Target, a metallo-beta-lactamase domain protein from Amygdalobacter: MYQLCKLAVSTPLLQVYEQKGKDSSCNSYLIDLSDAAYVIDPAWAPTIWENLADKVRLLFATHGHYDHIKECDNWRSAFPSVKLCVEKDEAEHMQHADTNVSWLFGDEVNFNAPDRLLSPNEVIQLAPEVELKLLHTPGHTPGSACYLLSTKTEGALCLFTGDTLFAGSIGRVDFPGGNAAMMKSTMDYMCSLAAEEHLPQNLPVFPGHGVSTTLELECENNLFLTGILHI

Starting binder, a nanobody (VHH): QVQLVESGGGLVQPGRSLRLSCAASGYFFFEFLMAWYRQAPGKQRELVASIAWNGLTYYADSVKGRFTISRDNGKNTVYLQMNSLKPEDTAVYYCNVNVSNYWGQGTQVTVSS

A model of the two together, with the target as the first chain:
Amino acid sequence: MYQLCKLAVSTPLLQVYEQKGKDSSCNSYLIDLSDAAYVIDPAWAPTIWENLADKVRLLFATHGHYDHIKECDNWRSAFPSVKLCVEKDEAEHMQHADTNVSWLFGDEVNFNAPDRLLSPNEVIQLAPEVELKLLHTPGHTPGSACYLLSTKTEGALCLFTGDTLFAGSIGRVDFPGGNAAMMKSTMDYMCSLAAEEHLPQNLPVFPGHGVSTTLELECENNLFLTGILHI
Amino acid sequence: QVQLVESGGGLVQPGRSLRLSCAASGYFFFEFLMAWYRQAPGKQRELVASIAWNGLTYYADSVKGRFTISRDNGKNTVYLQMNSLKPEDTAVYYCNVNVSNYWGQGTQVTVSS
């Protein structure tokens, strides 16, 4: 039985659903725009989304680790018009089992190449009034990204952080392609982000693992962001 | 989906020691911060200690120097060694992973003469 959770991110035309992580699959998110849908981190088979899967156009990966993209090739096989987007520095990383760390999950998978490479700060129009902005947040992997969902009328709605930022923690930096110095810069950037992007105080953060949080709570209390714990 | 099972609590005299264990299942936890919380009757649940994936630790001031958190990533298990126990350490102890909504039944620690 599938367990979809409607998140408290709402406009009349936009709903966000969460499939909570289990076993070797991360938290995955679907942005439903009525006429189209978009998936953040294709870790679950299309069937988990029921009839919403039929209108998915793009898959966005926050990074290329196995537990985030595990189903990306199955999606594209089942729905040939569906395309996979990743940050440009992640493309090679995802295609090799040792760098995508599939071996940690008891598998050895070289995923097929992504269809679209995204650049830092690239804005993807999901609809005339709905944008998804890539924020390049390296450290966990070279091409790690957060995705900022916005509308013209509401502004910023939420941030999908993958394995860059969790409630109370951050992603580890000792897997292949991980970089502690980059993660430290990314943590500083994350705490400056509200001012730089004019984000609301209570902007929801939807991570790749664990519970949702807000950017303000993490900058105030997260032991790695406050500097109490050093990487 | 996620199960957290705490064990190792009991009734002990002041100055004695206990070792708590928490087994986590239903997910791959090697990326996560793991933590011990406690809740005394009529009080809010409070963070006692946490340990990150790389072994970095944090301790509440009330337990620093007496308690030691450790983890075994191969077993998805976190431990809390509690030395020099005091009556004020009496509480139900809970483990938690990455500040999740998953809380087991906890394990009772009672320090009384």

The site consisted mostly of target loops, around residues 21–27, 163–175, 208–213 and 228–230, bordered by helical residues such as Phe105, Glu218 and Phe224. Numbering runs sequentially along each chain and follows no antibody scheme. All structures and binding changes here were computed by a model, not observed in experiments.

## Mutant 1: Val99Ile

Val99Ile, in the binder's CDR3, left predicted binding about the same. The model could not place the starting nanobody reliably on the target, and an extra methylene did not change that.

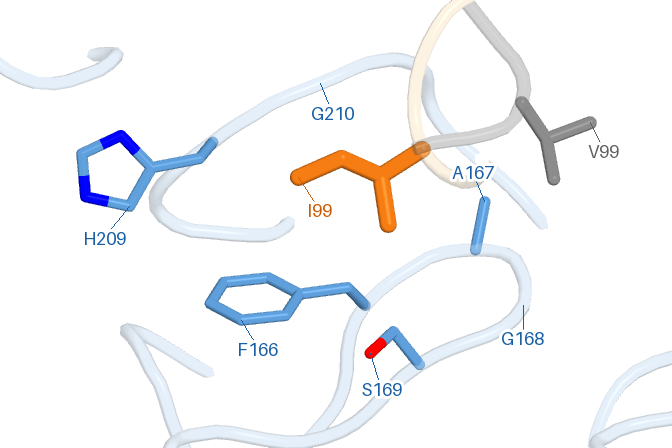
Val99Ile near the target's Phe166, Ala167 and Gly168, with the old side chain gray, the new one orange and target residues blue. Each close-up shows one of several predicted models, with close polar atoms joined by dashes; only those that persist from model to model count as bonds in the text.

## Mutant 2: Asn101Leu

The predicted effect of Asn101Leu, also in CDR3, was neutral. With a hydrocarbon in place of the polar amide, the binder's placement stayed uncertain.

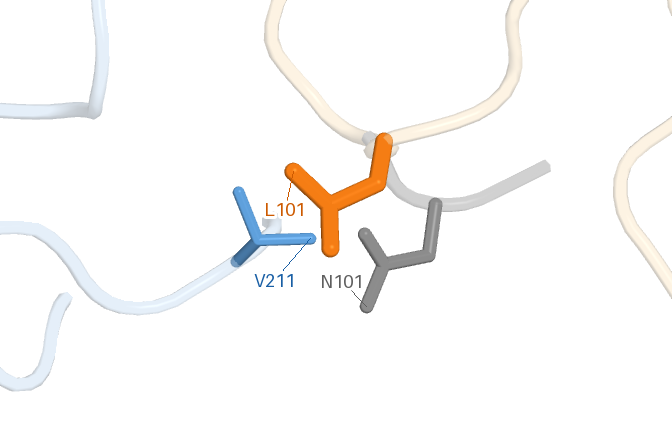
Asn101Leu beside the target's Val211.

## Mutant 3: Ala52Asn

Ala52Asn, in CDR2, came out level with the starting design in the prediction. The larger, polar side chain gave no dependable contacts to interpret.

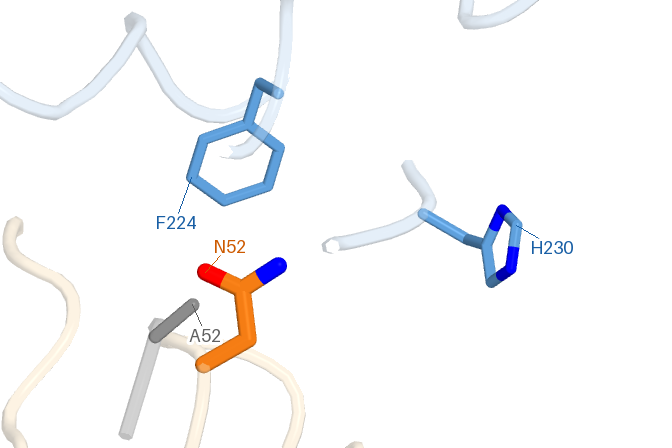
Ala52Asn near the target's Phe224 and His230.

## Mutant 4: Phe30Ser

With Phe30Ser in CDR1, the nanobody was less likely to bind, by the model. Losing an aromatic ring may have removed useful nonpolar surface, but neither version docked convincingly enough to show where.

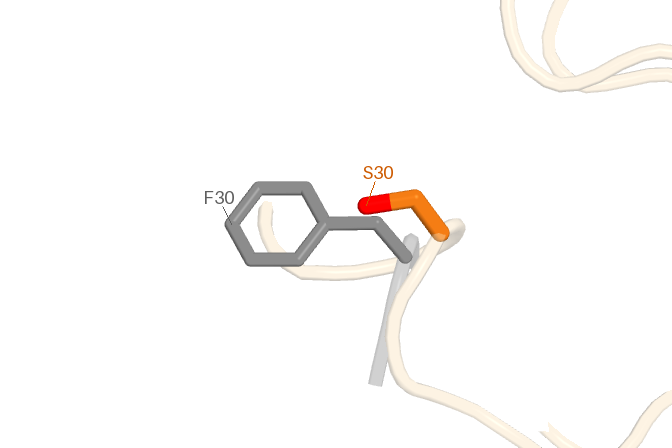
Phe30Ser, with the old binder laid onto the new pose and no target residue near enough to draw.

## Mutant 5: Glu31Gln

Glu31Gln, in CDR1, made a better predicted binder and became the best design so far. The nanobody now settled into a defined position, with Gln31 lightly brushing the target's Asp67, Phe105, Asp163, Arg172 and His209. Glutamine keeps glutamate's shape without its negative charge, so it probably relieved repulsion from the two aspartates.

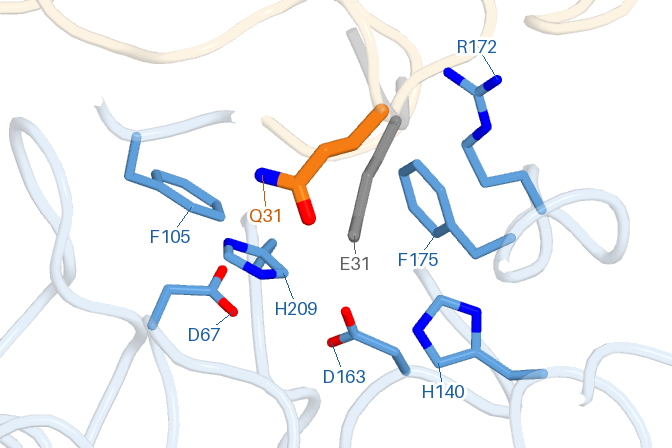
Glu31Gln among the target's Asp67, Phe105, Asp163, Arg172 and His209.

## Mutant 6: Tyr27Arg

Tyr27Arg, in CDR1, made little difference to predicted binding and was not kept. Tyr27 had rested against the target's Gly21, Lys22, Asp23 and His209, hydrogen bonding to the histidine, whereas arginine made no lasting contact. New packing elsewhere may have compensated: the binder's Tyr58 met the target's Leu223, and its Val99 met Ala167.

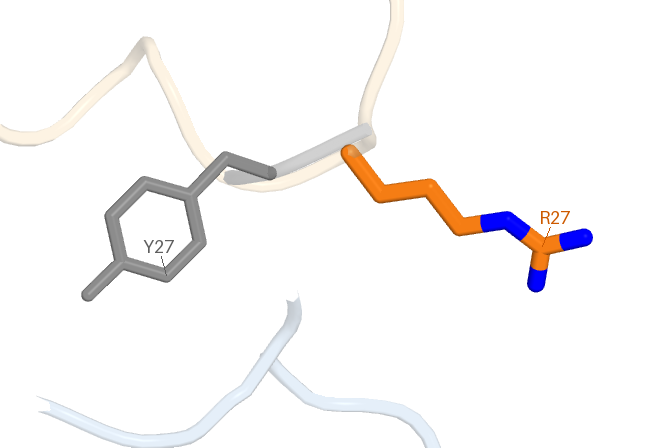
Tyr27Arg, with the old binder laid onto the new pose and no target residue within drawing range.

## Mutant 7: Leu56Ile

Leu56Ile, in CDR2, was neither ahead nor behind in the prediction, so leucine stayed. Leu56 had only grazed the target's His230. Isoleucine packed against Leu229, and the binder's Val99 against the target's Ala167, but these added contacts brought no evident benefit.

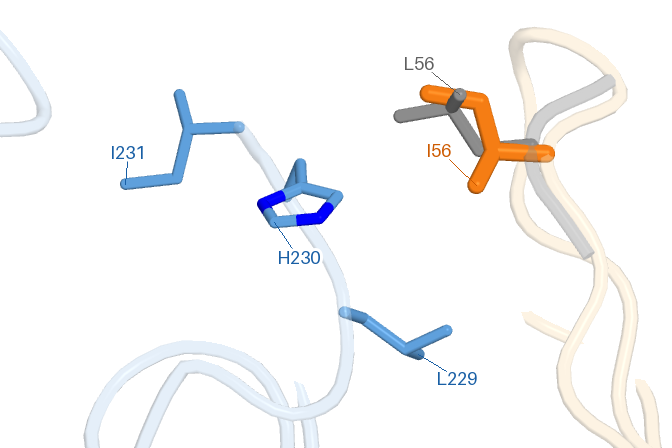
Leu56Ile beside the target's Leu229, His230 and Ile231.

## Mutant 8: Ser50Asp and Tyr58Thr

Together, the CDR2 mutations Ser50Asp and Tyr58Thr had a strongly negative predicted effect. Ser50 had lain at the edge of the target's Leu223, and Tyr58 against Ile228; the mutant could no longer be placed reliably. A charge beside this nonpolar patch could have been costly, as could the loss of the ring, and the pair did not separate the two.

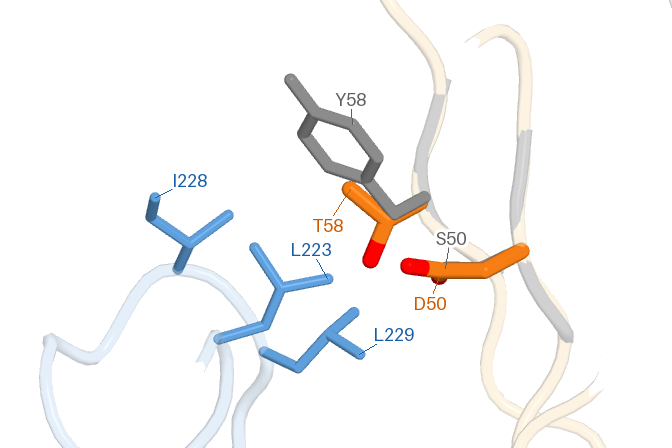
Ser50Asp and Tyr58Thr, laid onto the earlier pose, near the target's Leu223, Ile228 and Leu229.

## Mutant 9: Phe32Leu

Phe32Leu, in CDR1, came out behind in the prediction. Phe32 had packed against the target's Phe166 and His209, and with leucine the docking became uncertain. A flat ring probably suited these aromatic neighbors better than a smaller, branched side chain.

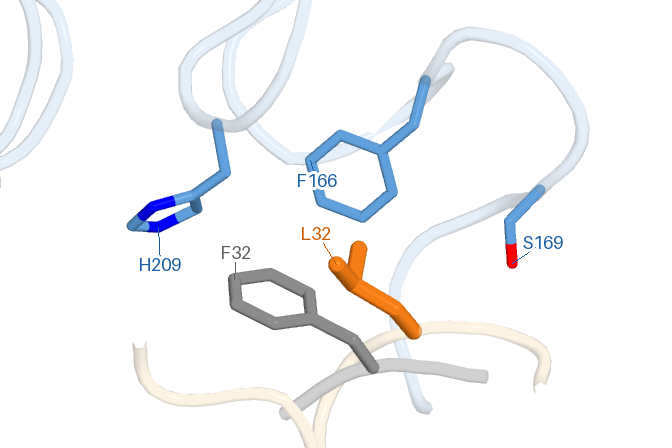
Phe32Leu near the target's Phe166, Ser169 and His209.

## Mutant 10: Val99Ala and Ser100Arg

Combining Val99Ala and Ser100Arg in CDR3 made the nanobody much more likely to bind, by the model, and both were carried forward. Val99 had only skimmed the target's Ala167 and Val211, and Ser100 only Val211. Now Ala99 sat against Gly168, while Arg100 packed on Ala167 and Leu217, hydrogen bonded to Thr213 and formed a salt bridge with Glu218. Its backbone also bonded to that of Ala167.

Elsewhere, the binder's Gln31 gained a hydrogen bond to the target's His209, Asn101 gained one to the Ala167 backbone, and Leu33 packed against Leu229, though Tyr58 left Ile228. Arginine's long stem and charged tip seemed suited to this mixed surface, and the smaller alanine may have let the loop approach, but this mutant alone could not divide the credit.

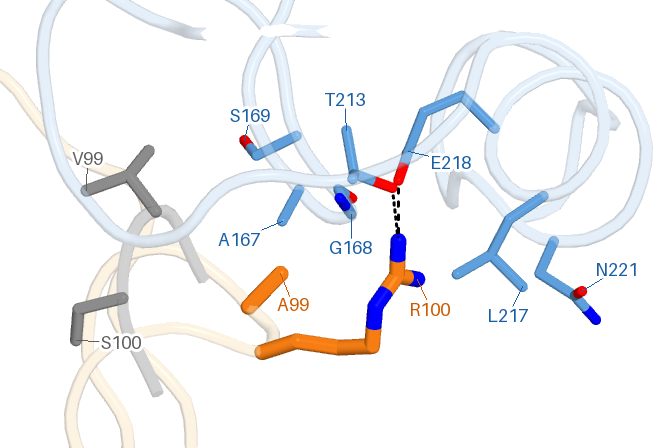
Val99Ala and Ser100Arg, with the old binder laid onto the new pose, near the target's Ala167, Gly168, Thr213, Leu217 and Glu218.

## Mutant 11: Tyr27Phe and Arg100Lys

Tyr27Phe in CDR1, paired with Arg100Lys in CDR3, gave a far poorer predicted binder than the best design so far. No reliable placement remained. Phenylalanine lacks the hydroxyl available for Tyr27's bond to the target's His209, and lysine, though positive, may not have reached Thr213 and Glu218 together as arginine had. Either change could have contributed.

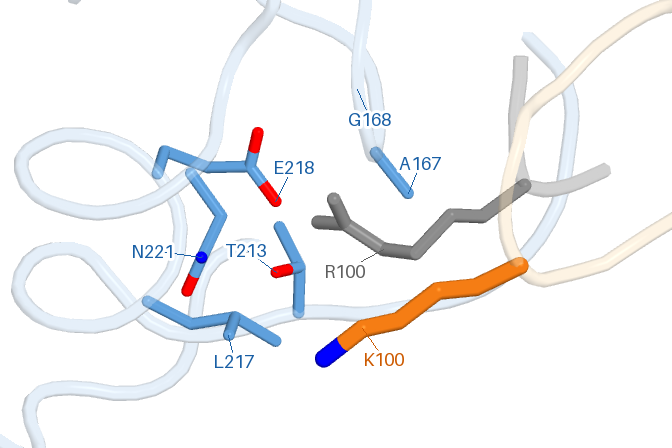
Arg100Lys, laid onto the earlier pose, near the target's Ala167, Thr213, Leu217 and Glu218.

## Mutant 12: Phe30Met

The predicted effect of Phe30Met, in CDR1, was large and negative. Phe30 had nestled against the target's Leu104, Phe105 and Phe175. Methionine kept the Leu104 contact and the backbone hydrogen bond to Arg172 but lost both phenylalanines. The binder's Gln31 also lost its bond to His209, while Tyr58 returned to Ile228. Taken with the earlier serine, this suggested that the patch needed a ring and that a flexible nonpolar chain was not enough.

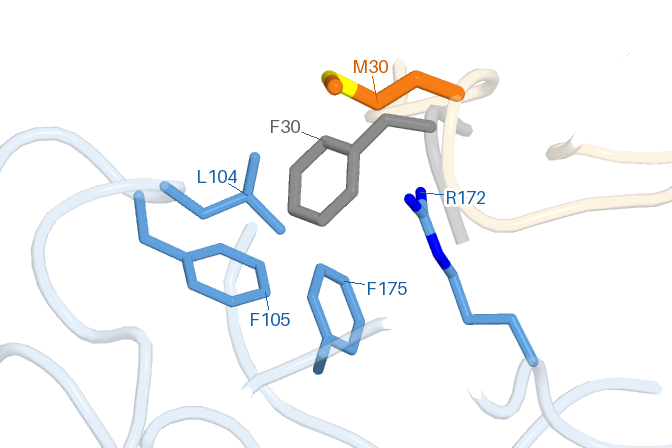
Phe30Met among the target's Leu104, Phe105, Arg172 and Phe175.

## Mutant 13: Asn54Asp and Arg100Lys

Asn54Asp in CDR2, together with Arg100Lys, fell far behind in the prediction. Asn54 had made only glancing contact with the target's Asp174 and Ile231, and the mutant had no well-defined docking position. The new aspartate may have been repelled by Asp174. Lysine at 100 had now appeared in both this mutant and mutant 11, making it a suspect, although it was never tested alone.

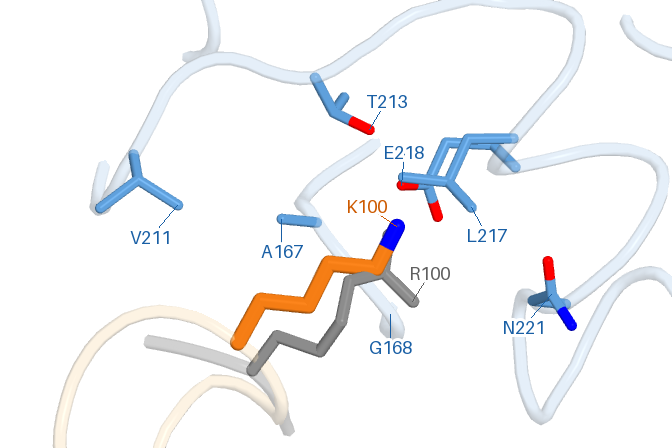
Arg100Lys, laid onto the earlier pose, beside the target's Ala167, Val211, Thr213 and Glu218.

## Mutant 14: Asn101Ser

Asn101Ser, in CDR3, came out ahead in the prediction and became the best design so far. Asn101 had hydrogen bonded to the backbone of the target's Ala167 and Val211 and packed against Gly210. Serine gave up the Ala167 bond, kept the other, and packed against both Gly210 and Val211. The binder's Tyr102 also gained packing on Gly210. The shorter side chain plausibly let CDR3 lie closer to this loop, outweighing the lost bond.

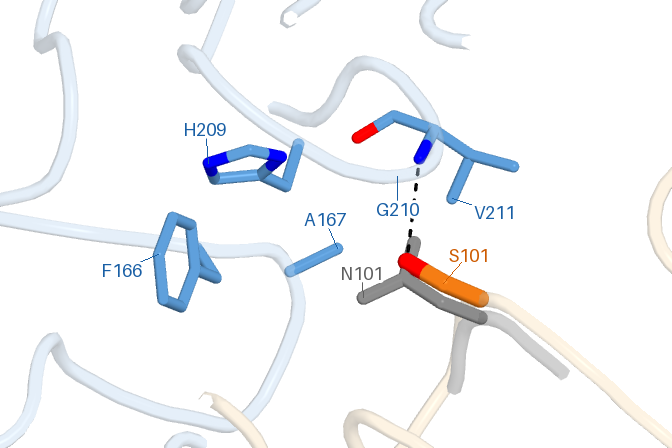
Asn101Ser near the target's Ala167, Gly210 and Val211.

## Mutant 15: Arg100Ser

Arg100Ser, which restored the original CDR3 residue, left the nanobody much less likely to bind, by the model, so arginine stayed. Serine merely brushed the target's Gly210 and Val211, losing the contacts with Ala167, Thr213, Leu217 and Glu218.

The rest of the binder shifted too. Gln31 lost the target's His209, Leu33 lost Leu229, Trp53 traded Phe224 for Val173 and Asp174, and Tyr58 met Leu223. Because Ala99 was still present, this mutant isolated the importance of Arg100, which appeared to hold the wider interface in register.

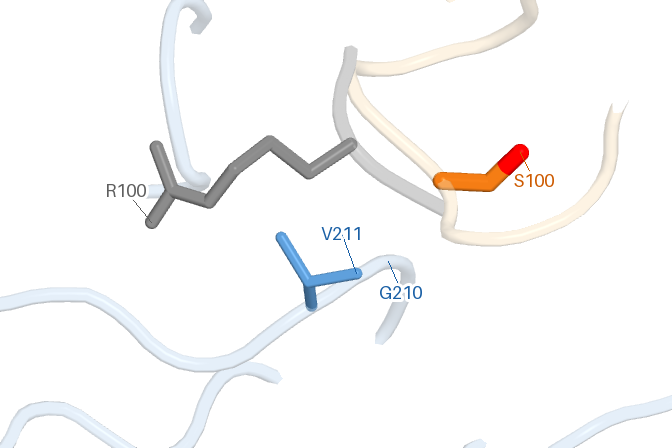
Arg100Ser, with the old binder laid onto the new pose, beside the target's Gly210 and Val211.

## Mutant 16: Phe28Tyr and Tyr58Trp

Phe28Tyr in CDR1 and Tyr58Trp in CDR2 together left predicted binding essentially unchanged and were not adopted. Tyr28 kept phenylalanine's packing against the target's Asp23, Ser24 and Phe105 and added a hydrogen bond to the Phe105 backbone. Trp58 lay against Leu229, as tyrosine had. The larger aromatics seemed to be tolerated, with no net gain from the extra bond.

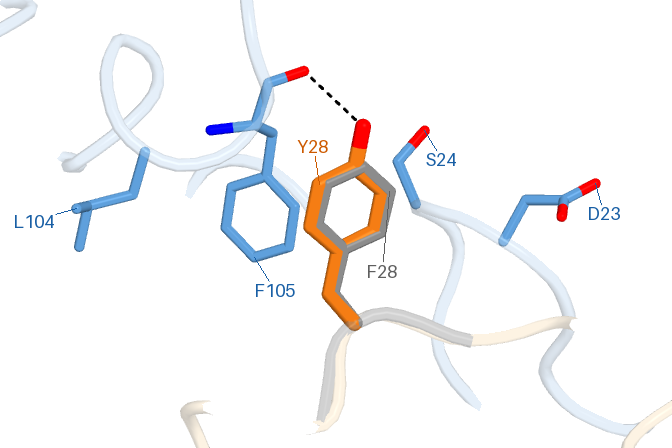
Phe28Tyr near the target's Asp23, Ser24, Leu104 and Phe105.

The best design overall was mutant 14, carrying Glu31Gln, Val99Ala, Ser100Arg and Asn101Ser. It was a far better predicted binder than the start, and the model placed its interface with confidence.

Final binder: QVQLVESGGGLVQPGRSLRLSCAASGYFFFQFLMAWYRQAPGKQRELVASIAWNGLTYYADSVKGRFTISRDNGKNTVYLQMNSLKPEDTAVYYCNVNARSYWGQGTQVTVSS

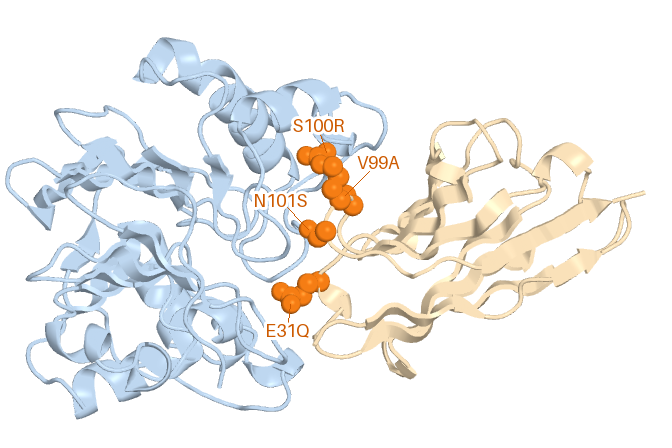
The whole final complex, with the target pale blue, the binder pale orange and the side chains that differ from the start as orange spheres.

For this target, the predictions favored arginine at binder position 100, reaching the target's Thr213 and Glu218 while packing against Ala167 and Leu217. Small neighbors went with it: serine at 101 against Gly210 and Val211, and alanine at 99 against Gly168, although alanine's own contribution was never isolated.

In CDR1, they favored phenylalanine at 30 for the target's Leu104, Phe105 and Phe175, neutral glutamine at 31 near Asp67, Asp163 and His209, and phenylalanine at 32 against His209. The binder's Tyr27 and Phe28 covered the loop around the target's Asp23, while Leu33, Trp53 and Tyr58 supplied nonpolar packing around Phe224 and Leu229. Positions 27, 28, 56 and 58 accepted some substitutions without predicted gain, and Leu33 and Trp53 went untested.

The predictions argued against a negative charge at 31, removing the rings at 30 or 32, and shortening Arg100 to serine. Lysine at 100, phenylalanine at 27, aspartate at 50 or 54 and threonine at 58 also warranted caution, though each was disfavored only as part of a pair.